A tryptophan in a loop, right after a proline, was the landmark of this site on a Uma2 family endonuclease from Spirosoma. Facing it was a helical minibinder of 88 residues. None of these binders was made or assayed, so every structure and every effect on binding is a prediction.

The target's sequence was: MGSSSLQAMLVSLIHGFLFTHIDRKQYLLATNKSGIHLDKGNNLSNDIAIFDKSSGLTLTDKYFNIPPKIAIEVDVRIEPEEFSGKESGYVYEKTERLLEFGVDTVIWITTQPKKIFVATRTSPWLTQNWDATVPVLDDVHLNLAALLTEEGIEF

The binder began as: NIEEAKKILEVIKRILENSEGLTIEDLEKLLIILESIIQELLKEIEKSGDKDERKELKELKRKARRQNFFVFFILSNKEDEEEEEKKQ

Predicted complex (target, then binder):
Amino acid sequence: MGSSSLQAMLVSLIHGFLFTHIDRKQYLLATNKSGIHLDKGNNLSNDIAIFDKSSGLTLTDKYFNIPPKIAIEVDVRIEPEEFSGKESGYVYEKTERLLEFGVDTVIWITTQPKKIFVATRTSPWLTQNWDATVPVLDDVHLNLAALLTEEGIEF
Amino acid sequence: NIEEAKKILEVIKRILENSEGLTIEDLEKLLIILESIIQELLKEIEKSGDKDERKELKELKRKARRQNFFVFFILSNKEDEEEEEKKQ
Repeated sequence: MGSSSLQAMLVSLIHGFLFTHIDRKQYLLATNKSGIHLDKGNNLSNDIAIFDKSSGLTLTDKYFNIPPKIAIEVDVRIEPEEFSGKESGYVYEKTERLLEFGVDTVIWITTQPKKIFVATRTSPWLTQNWDATVPVLDDVHLNLAALLTEEGIEF
Repeated sequence: NIEEAKKILEVIKRILENSEGLTIEDLEKLLIILESIIQELLKEIEKSGDKDERKELKELKRKARRQNFFVFFILSNKEDEEEEEKKQ
């Protein structure tokens, strides 16, 4: 599936922000739908992922075989099928699979509705507006509305 | 306890089967209830020394989180609908 212009722009801006603010000596930032191998025949990908280099990460031409510490999904719309009698849809299922694999935090930036969904294994999942300050990693926080405003982008 | 949580989640499931009639206030109340249940289940999972009990608690927590997520998206959609109506 190709990305929309909005998705591509948001990924680029968020990646750029994270690239300049995380400790890149300790963390590896990956983008462009990086693949994650969960087990035999079970793979996922993320728009943006942050890996802890101390976790035994090996860069190859294969999918990642360890969980990212942080996984970020961008430009997700809530499809009507989410409400067709199922308790969950794509977002819920992917989030649970990532957390079960060992991801510490899964962040979804949705565009319909405009929200930020923050999921962890050890607490209730949280919903934030785009103008909220969201902790991502260590002391690095993302405020998407502020980032867009700084770039002169209306939303 | 486990049995109380099961009953509450079953009631919430039936409420959500007819979600069209739920107000924003109703949905916000459901989120509070579900978050409380999830917090209790997380505490009980940490305390449990029995393998079978822990497995049952984890399944119940997954059910509660699925409902919590569902309520969140219904609420967000209703909020967007109200914003769009104000623009018209």

At the outset, the binder's second helix lay against target Ser123 and Pro124. From its third helix, Arg65 rested on that tryptophan, Trp125, while a cluster of phenylalanines covered target Ile78, Phe83, Val91 and Phe117. Each variant was built on the best design so far, which I'll call the incumbent.

Under N68P, predicted binding to the target was worse. Binder Asn68 had only grazed target Trp125, yet the variant could not be placed with confidence. Proline lacks the backbone hydrogen that a helix relies on, so it probably disturbed the third helix itself.

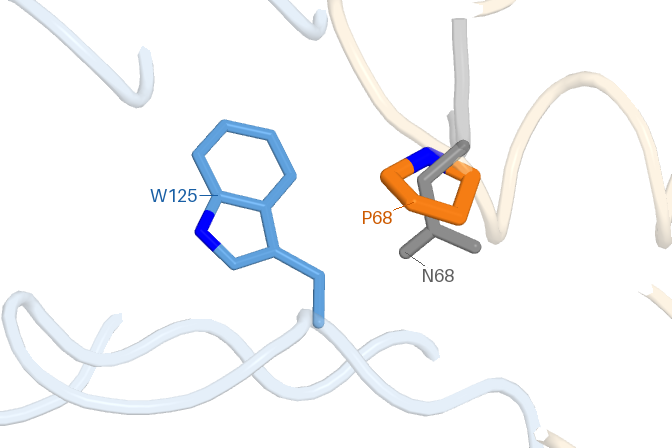
N68P beside target Trp125, with the old side chain in gray, the new one in orange and the target in blue. Each close-up shows one of several predicted models, with close polar atoms joined by dashes; some don't hold up in repeat predictions, and the text doesn't count them.

The N77Y variant was likely to bind about as well as the incumbent. Near the end of the third helix, asparagine had brushed target Pro113, and tyrosine merely brushed Gln112 as well. The ring found no firm seat here, and the change was not kept.

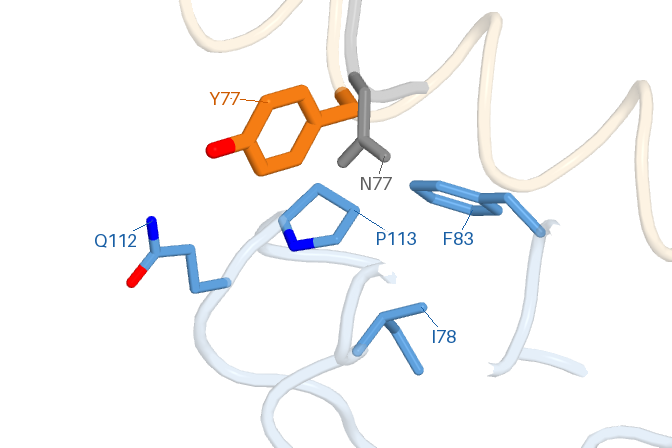
N77Y with target Ile78, Phe83, Gln112 and Pro113.

Relative to the incumbent, I38R weakened the modelled association. On the second helix, isoleucine had sat against target Pro124, and with arginine no reliable pose emerged. A long, charged side chain was presumably a poor partner for that nonpolar ring.

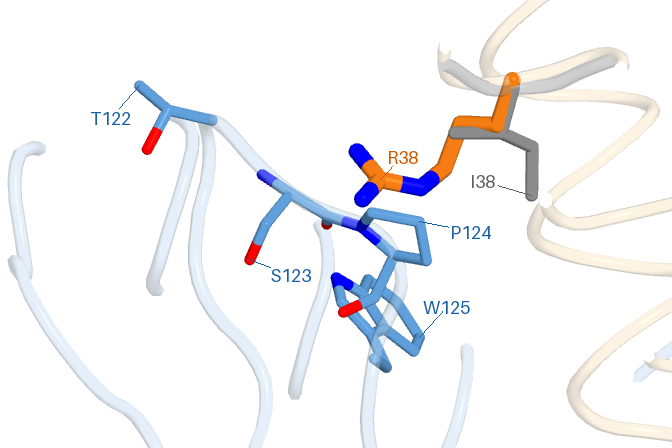
I38R laid onto the earlier design's pose, with target Thr122, Ser123, Pro124 and Trp125.

In the model, R62K left the binder no more or less sticky, and it was set aside. Lysine kept this third-helix position's backbone hydrogen bond to target Tyr92 but lost the salt bridge to Glu100, suggesting that the bridge was worth little.

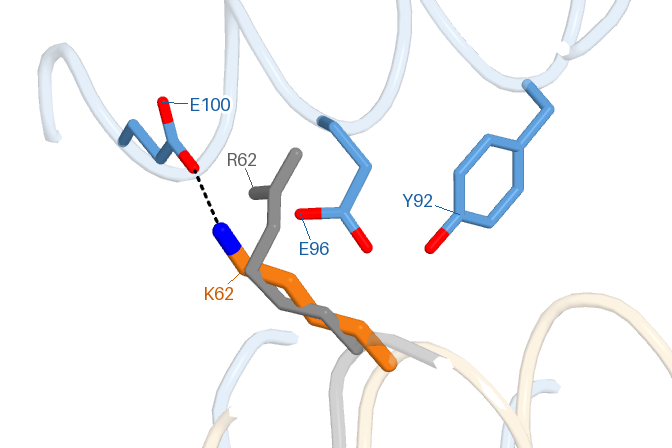
R62K with target Tyr92, Glu96 and Glu100.

With F70D and S76Q together, computed binding was worse. Binder Phe70 had leaned on target Phe83, and Ser76 on target Pro113 and Lys115; afterwards, the binder's placement was uncertain. A charge beside an aromatic ring could have been costly, as could extra bulk at 76, but the two were not separated.

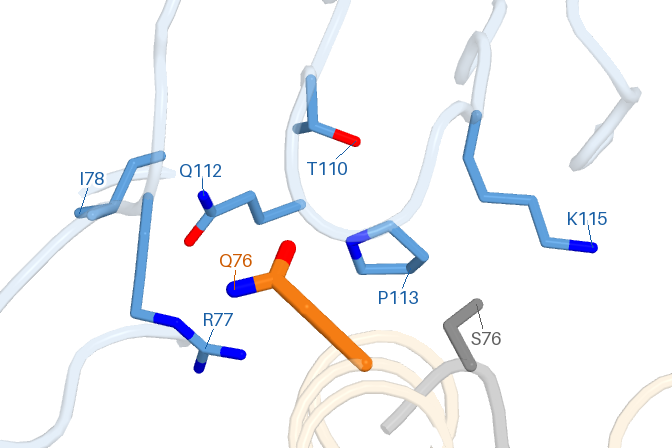
S76Q with nearby target residues, including Gln112, Pro113 and Lys115.

The L42S variant was expected to bind less avidly than the incumbent. Leucine had reached from the second helix to target Ser123, and serine gave no trustworthy pose. A small polar group probably could not replace that packing, and it may also have supported the helix less well.

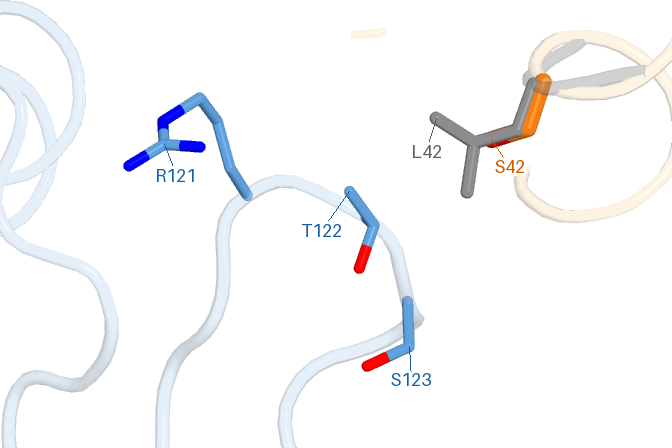
L42S laid onto the earlier design's pose, with target Arg121, Thr122 and Ser123.

Compared with the incumbent, still the starting design, R66V with F69V weakened the predicted association. Binder Arg66 had skimmed target Glu87 and Tyr92, while Phe69 had pressed on Val91 and Phe117. No dependable pose remained. Valine is short and branches close to the backbone, so either change might have cost reach or helix stability.

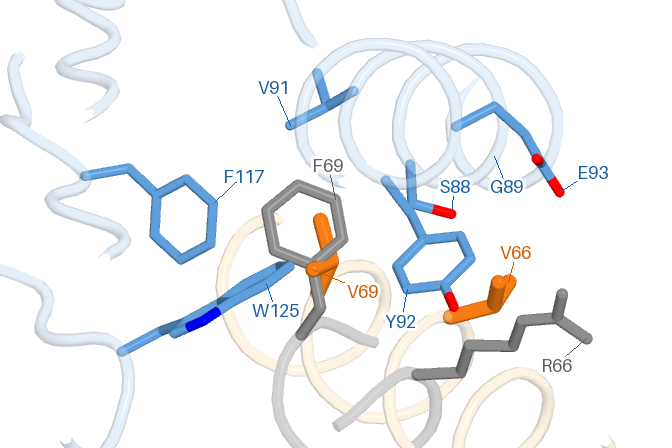
F69V and R66V with target residues including Val91, Tyr92, Glu93 and Phe117.

F69M with N77Y rendered the modelled binder stickier, and this pair became the incumbent. Where phenylalanine had met target Val91 and Phe117, methionine met Phe83, Phe117 and Trp125. Binder Tyr77 went well beyond asparagine's light touch, hydrogen-bonding to the backbone of target Ile78 and Gln112 and lying against Pro80 and Pro113. Binder Arg66 also gained a salt bridge to target Glu93, and Phe70 reached target Pro80 and Ser84.

Remember that N77Y alone had made no clear difference. Perhaps the flexible methionine let the helix settle where tyrosine could engage, although F69M was never tried by itself.

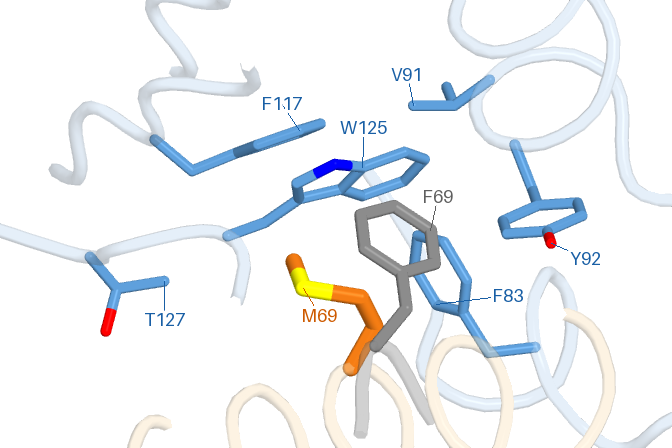
F69M with target residues including Phe83, Val91, Phe117 and Trp125.

Under F73V, predicted binding was better, and the change was carried forward. Valine kept this third-helix position against target Ile78, Pro80 and Phe83 while giving up Pro113, and binder Arg66 lost its bridge to Glu93. Those losses did not explain a gain, though a smaller hydrophobic group may simply have fitted more comfortably.

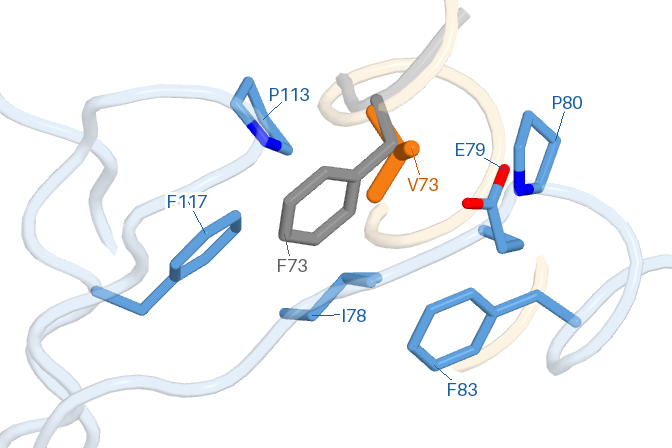
F73V with target residues including Ile78, Pro80, Phe83 and Pro113.

The variant carrying L42A and S76Y was predicted to bind far less avidly than the incumbent. Binder Leu42 had touched target Thr122 and Ser123, and Ser76 had sat against Pro113 and Lys115. Now there was no convincing pose. Lost packing on the second helix, crowding on the third, or both could have been responsible.

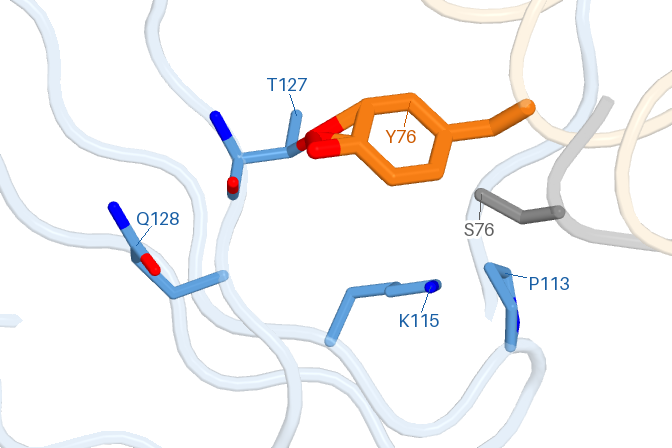
S76Y with target Pro113, Lys115, Thr127 and Gln128.

Relative to the incumbent, S19Y with S76A strengthened the computed association, and both were kept. In a binder loop, Ser19 had lacked a steady partner, whereas tyrosine reached target Pro80. Ala76 retained serine's contacts with target Pro113 and Lys115. Binder Arg66 added packing on target Phe83 and a hydrogen bond to the Glu87 backbone, and Tyr77 met target Glu79. Aromatic rings pair well with proline, and alanine favors helices, so either change could have helped.

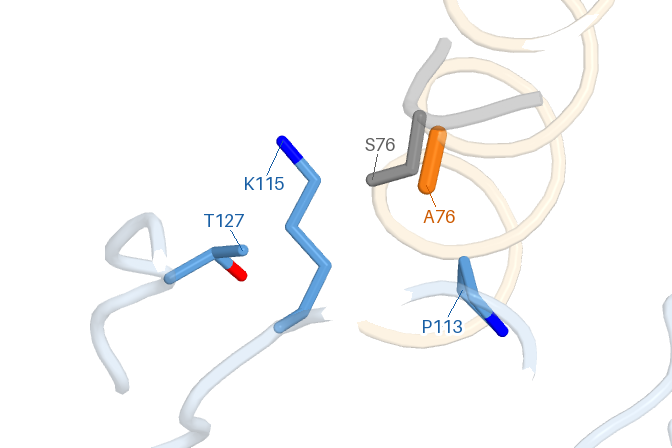
S76A with target Pro113, Lys115 and Thr127.

In the prediction, D80M made the binder stickier, and it joined the incumbent. Aspartate, late in the third helix, had hardly reached target Gln112 and Pro113; methionine lay against Gln112. A longer, uncharged side chain was plausibly easier to pack there than a carboxylate that prefers water.

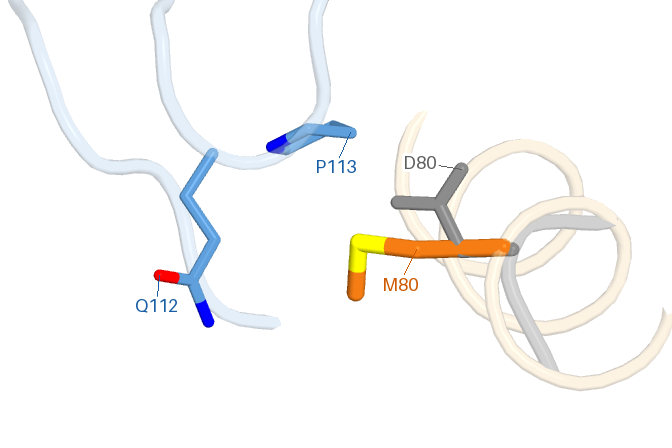
D80M with target Gln112 and Pro113.

Under K13E, modelled binding was essentially unaffected, and the incumbent stayed. Neither residue at this first-helix position held a steady contact with the target, which probably explained why reversing the charge mattered so little.

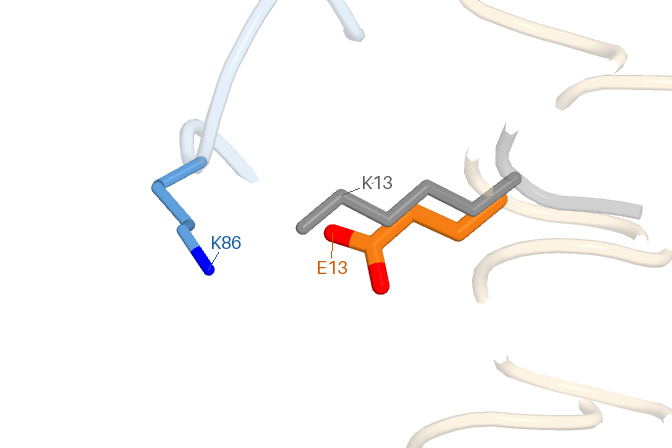
K13E with target Lys86.

The R65P variant was expected to bind far less avidly than the incumbent. Arginine had hydrogen-bonded to the backbone of target Thr120, Arg121 and Ser123 while resting on Trp125. Proline kept only the tryptophan contact, and new packing by binder Val73 on target Phe117 and binder Met80 on Pro113 did not compensate. Lost bonds, a strained helix, or both could have been the cause.

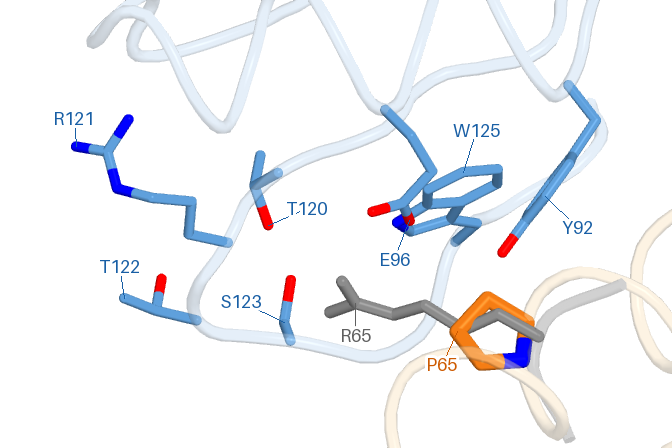
R65P with target residues including Thr120, Arg121, Ser123 and Trp125.

Against the incumbent, V11E with K51P did not appreciably alter the predicted association, and neither was kept. Neither position had a lasting target contact before or after, though binder Met80 gained packing on target Pro113. This proline sat near the start of the third helix, where prolines tend to be better tolerated.

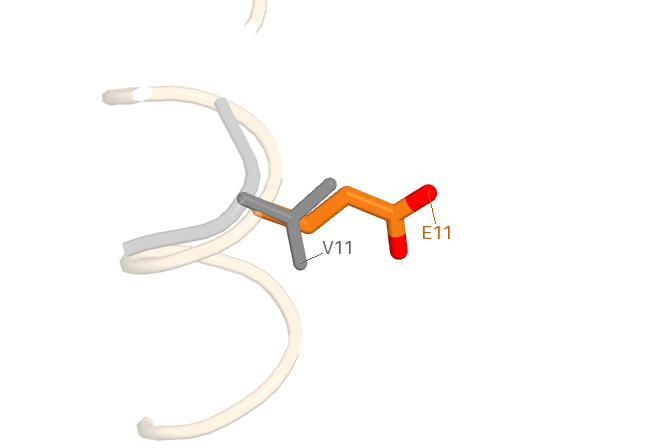
V11E, with no target residue close enough to be drawn.

As computed, R65N rendered the binder neither more nor less sticky, so arginine stayed. Asparagine gave up the bonds to the target loop's backbone, but remained on Trp125 and hydrogen-bonded to target Glu96. Arginine's bonds therefore looked replaceable, and proline had probably suffered from distorting the helix or offering no substitute bond.

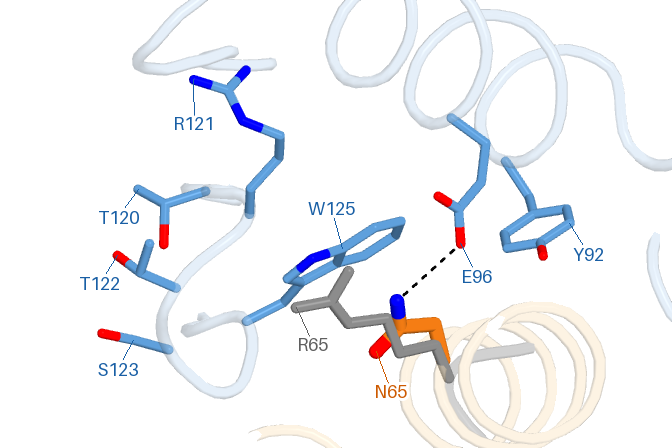
R65N with target residues including Glu96, Thr120, Ser123 and Trp125.

Under K13E and R65N combined, predicted binding was worse, although each had been tolerated alone. Position 13 still made no steady contact. Asn65 again lost the loop bonds and stayed on target Trp125, this time without bonding to Glu96. Binder Met69 lost target Val91 and Tyr92, and Arg66 lost a bond to the Phe83 backbone. Gains elsewhere, including binder Tyr19 bonding to target Glu81 and Arg66 bridging to Glu93, apparently fell short. The contacts did not reveal why the two changes interacted.

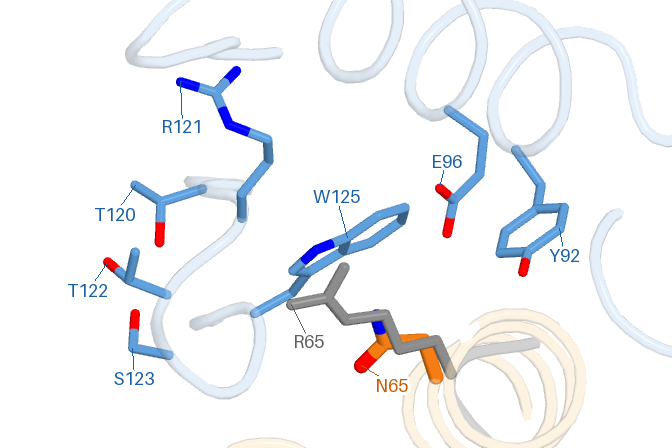
R65N with target residues including Tyr92, Glu96, Arg121 and Trp125.

The E35A variant was predicted to bind about as well as the incumbent and was not adopted. On the second helix, glutamate had by now only a glancing contact with target Pro124. Alanine nestled against that proline, and binder Phe72 picked up target Leu126, so the charge seemed dispensable.

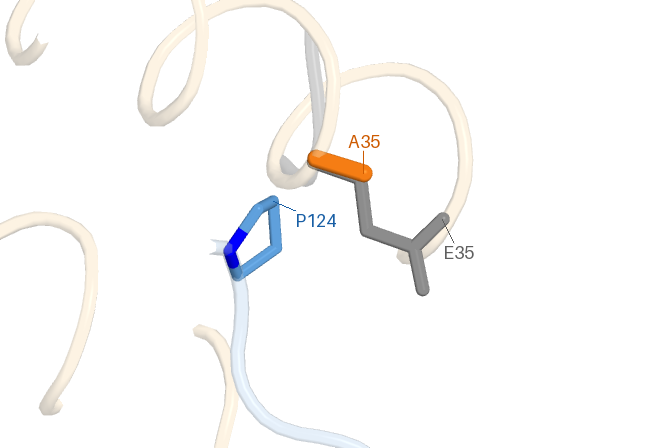
E35A with target Pro124.

The best design overall carried S19Y, F69M, F73V, S76A, N77Y and D80M. It was predicted to bind far better than the start, with a confidently modelled interface.

Its sequence was: NIEEAKKILEVIKRILENYEGLTIEDLEKLLIILESIIQELLKEIEKSGDKDERKELKELKRKARRQNMFVFVILAYKEMEEEEEKKQ

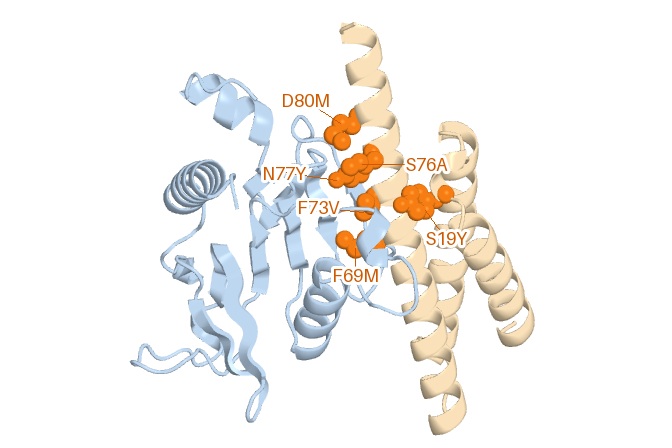
The whole final complex, with the target in pale blue, the binder in pale orange and the side chains that differ from the start as orange spheres.

So what did this target want? The predictions favored a third helix with well-fitted hydrophobic side chains: flexible Met69 against target Phe83, Val91, Tyr92 and Phe117, compact Val73 against Ile78 and Pro80, and the binder's aromatic Phe70 and Phe72 alongside. Further along, they favored a small residue at 76, a tyrosine at 77 that both packed and bonded to the target backbone, and methionine at 80. Binder Tyr19 rested on target Pro80, and binder Glu79 paired with target Lys115. Of the retained changes, only F73V and D80M showed a benefit on their own.

At the tryptophan loop, the predictions favored nonpolar Ile38 and Leu42 on the binder, and a residue at 65 that could lie on Trp125 while hydrogen-bonding to the target. They disfavored proline in the contacting stretch of the third helix, arginine at 38 and a small residue at 42. Less certainly, since these came only in pairs, they also argued against bulk at 76, aspartate at 70 and valines at 66 and 69.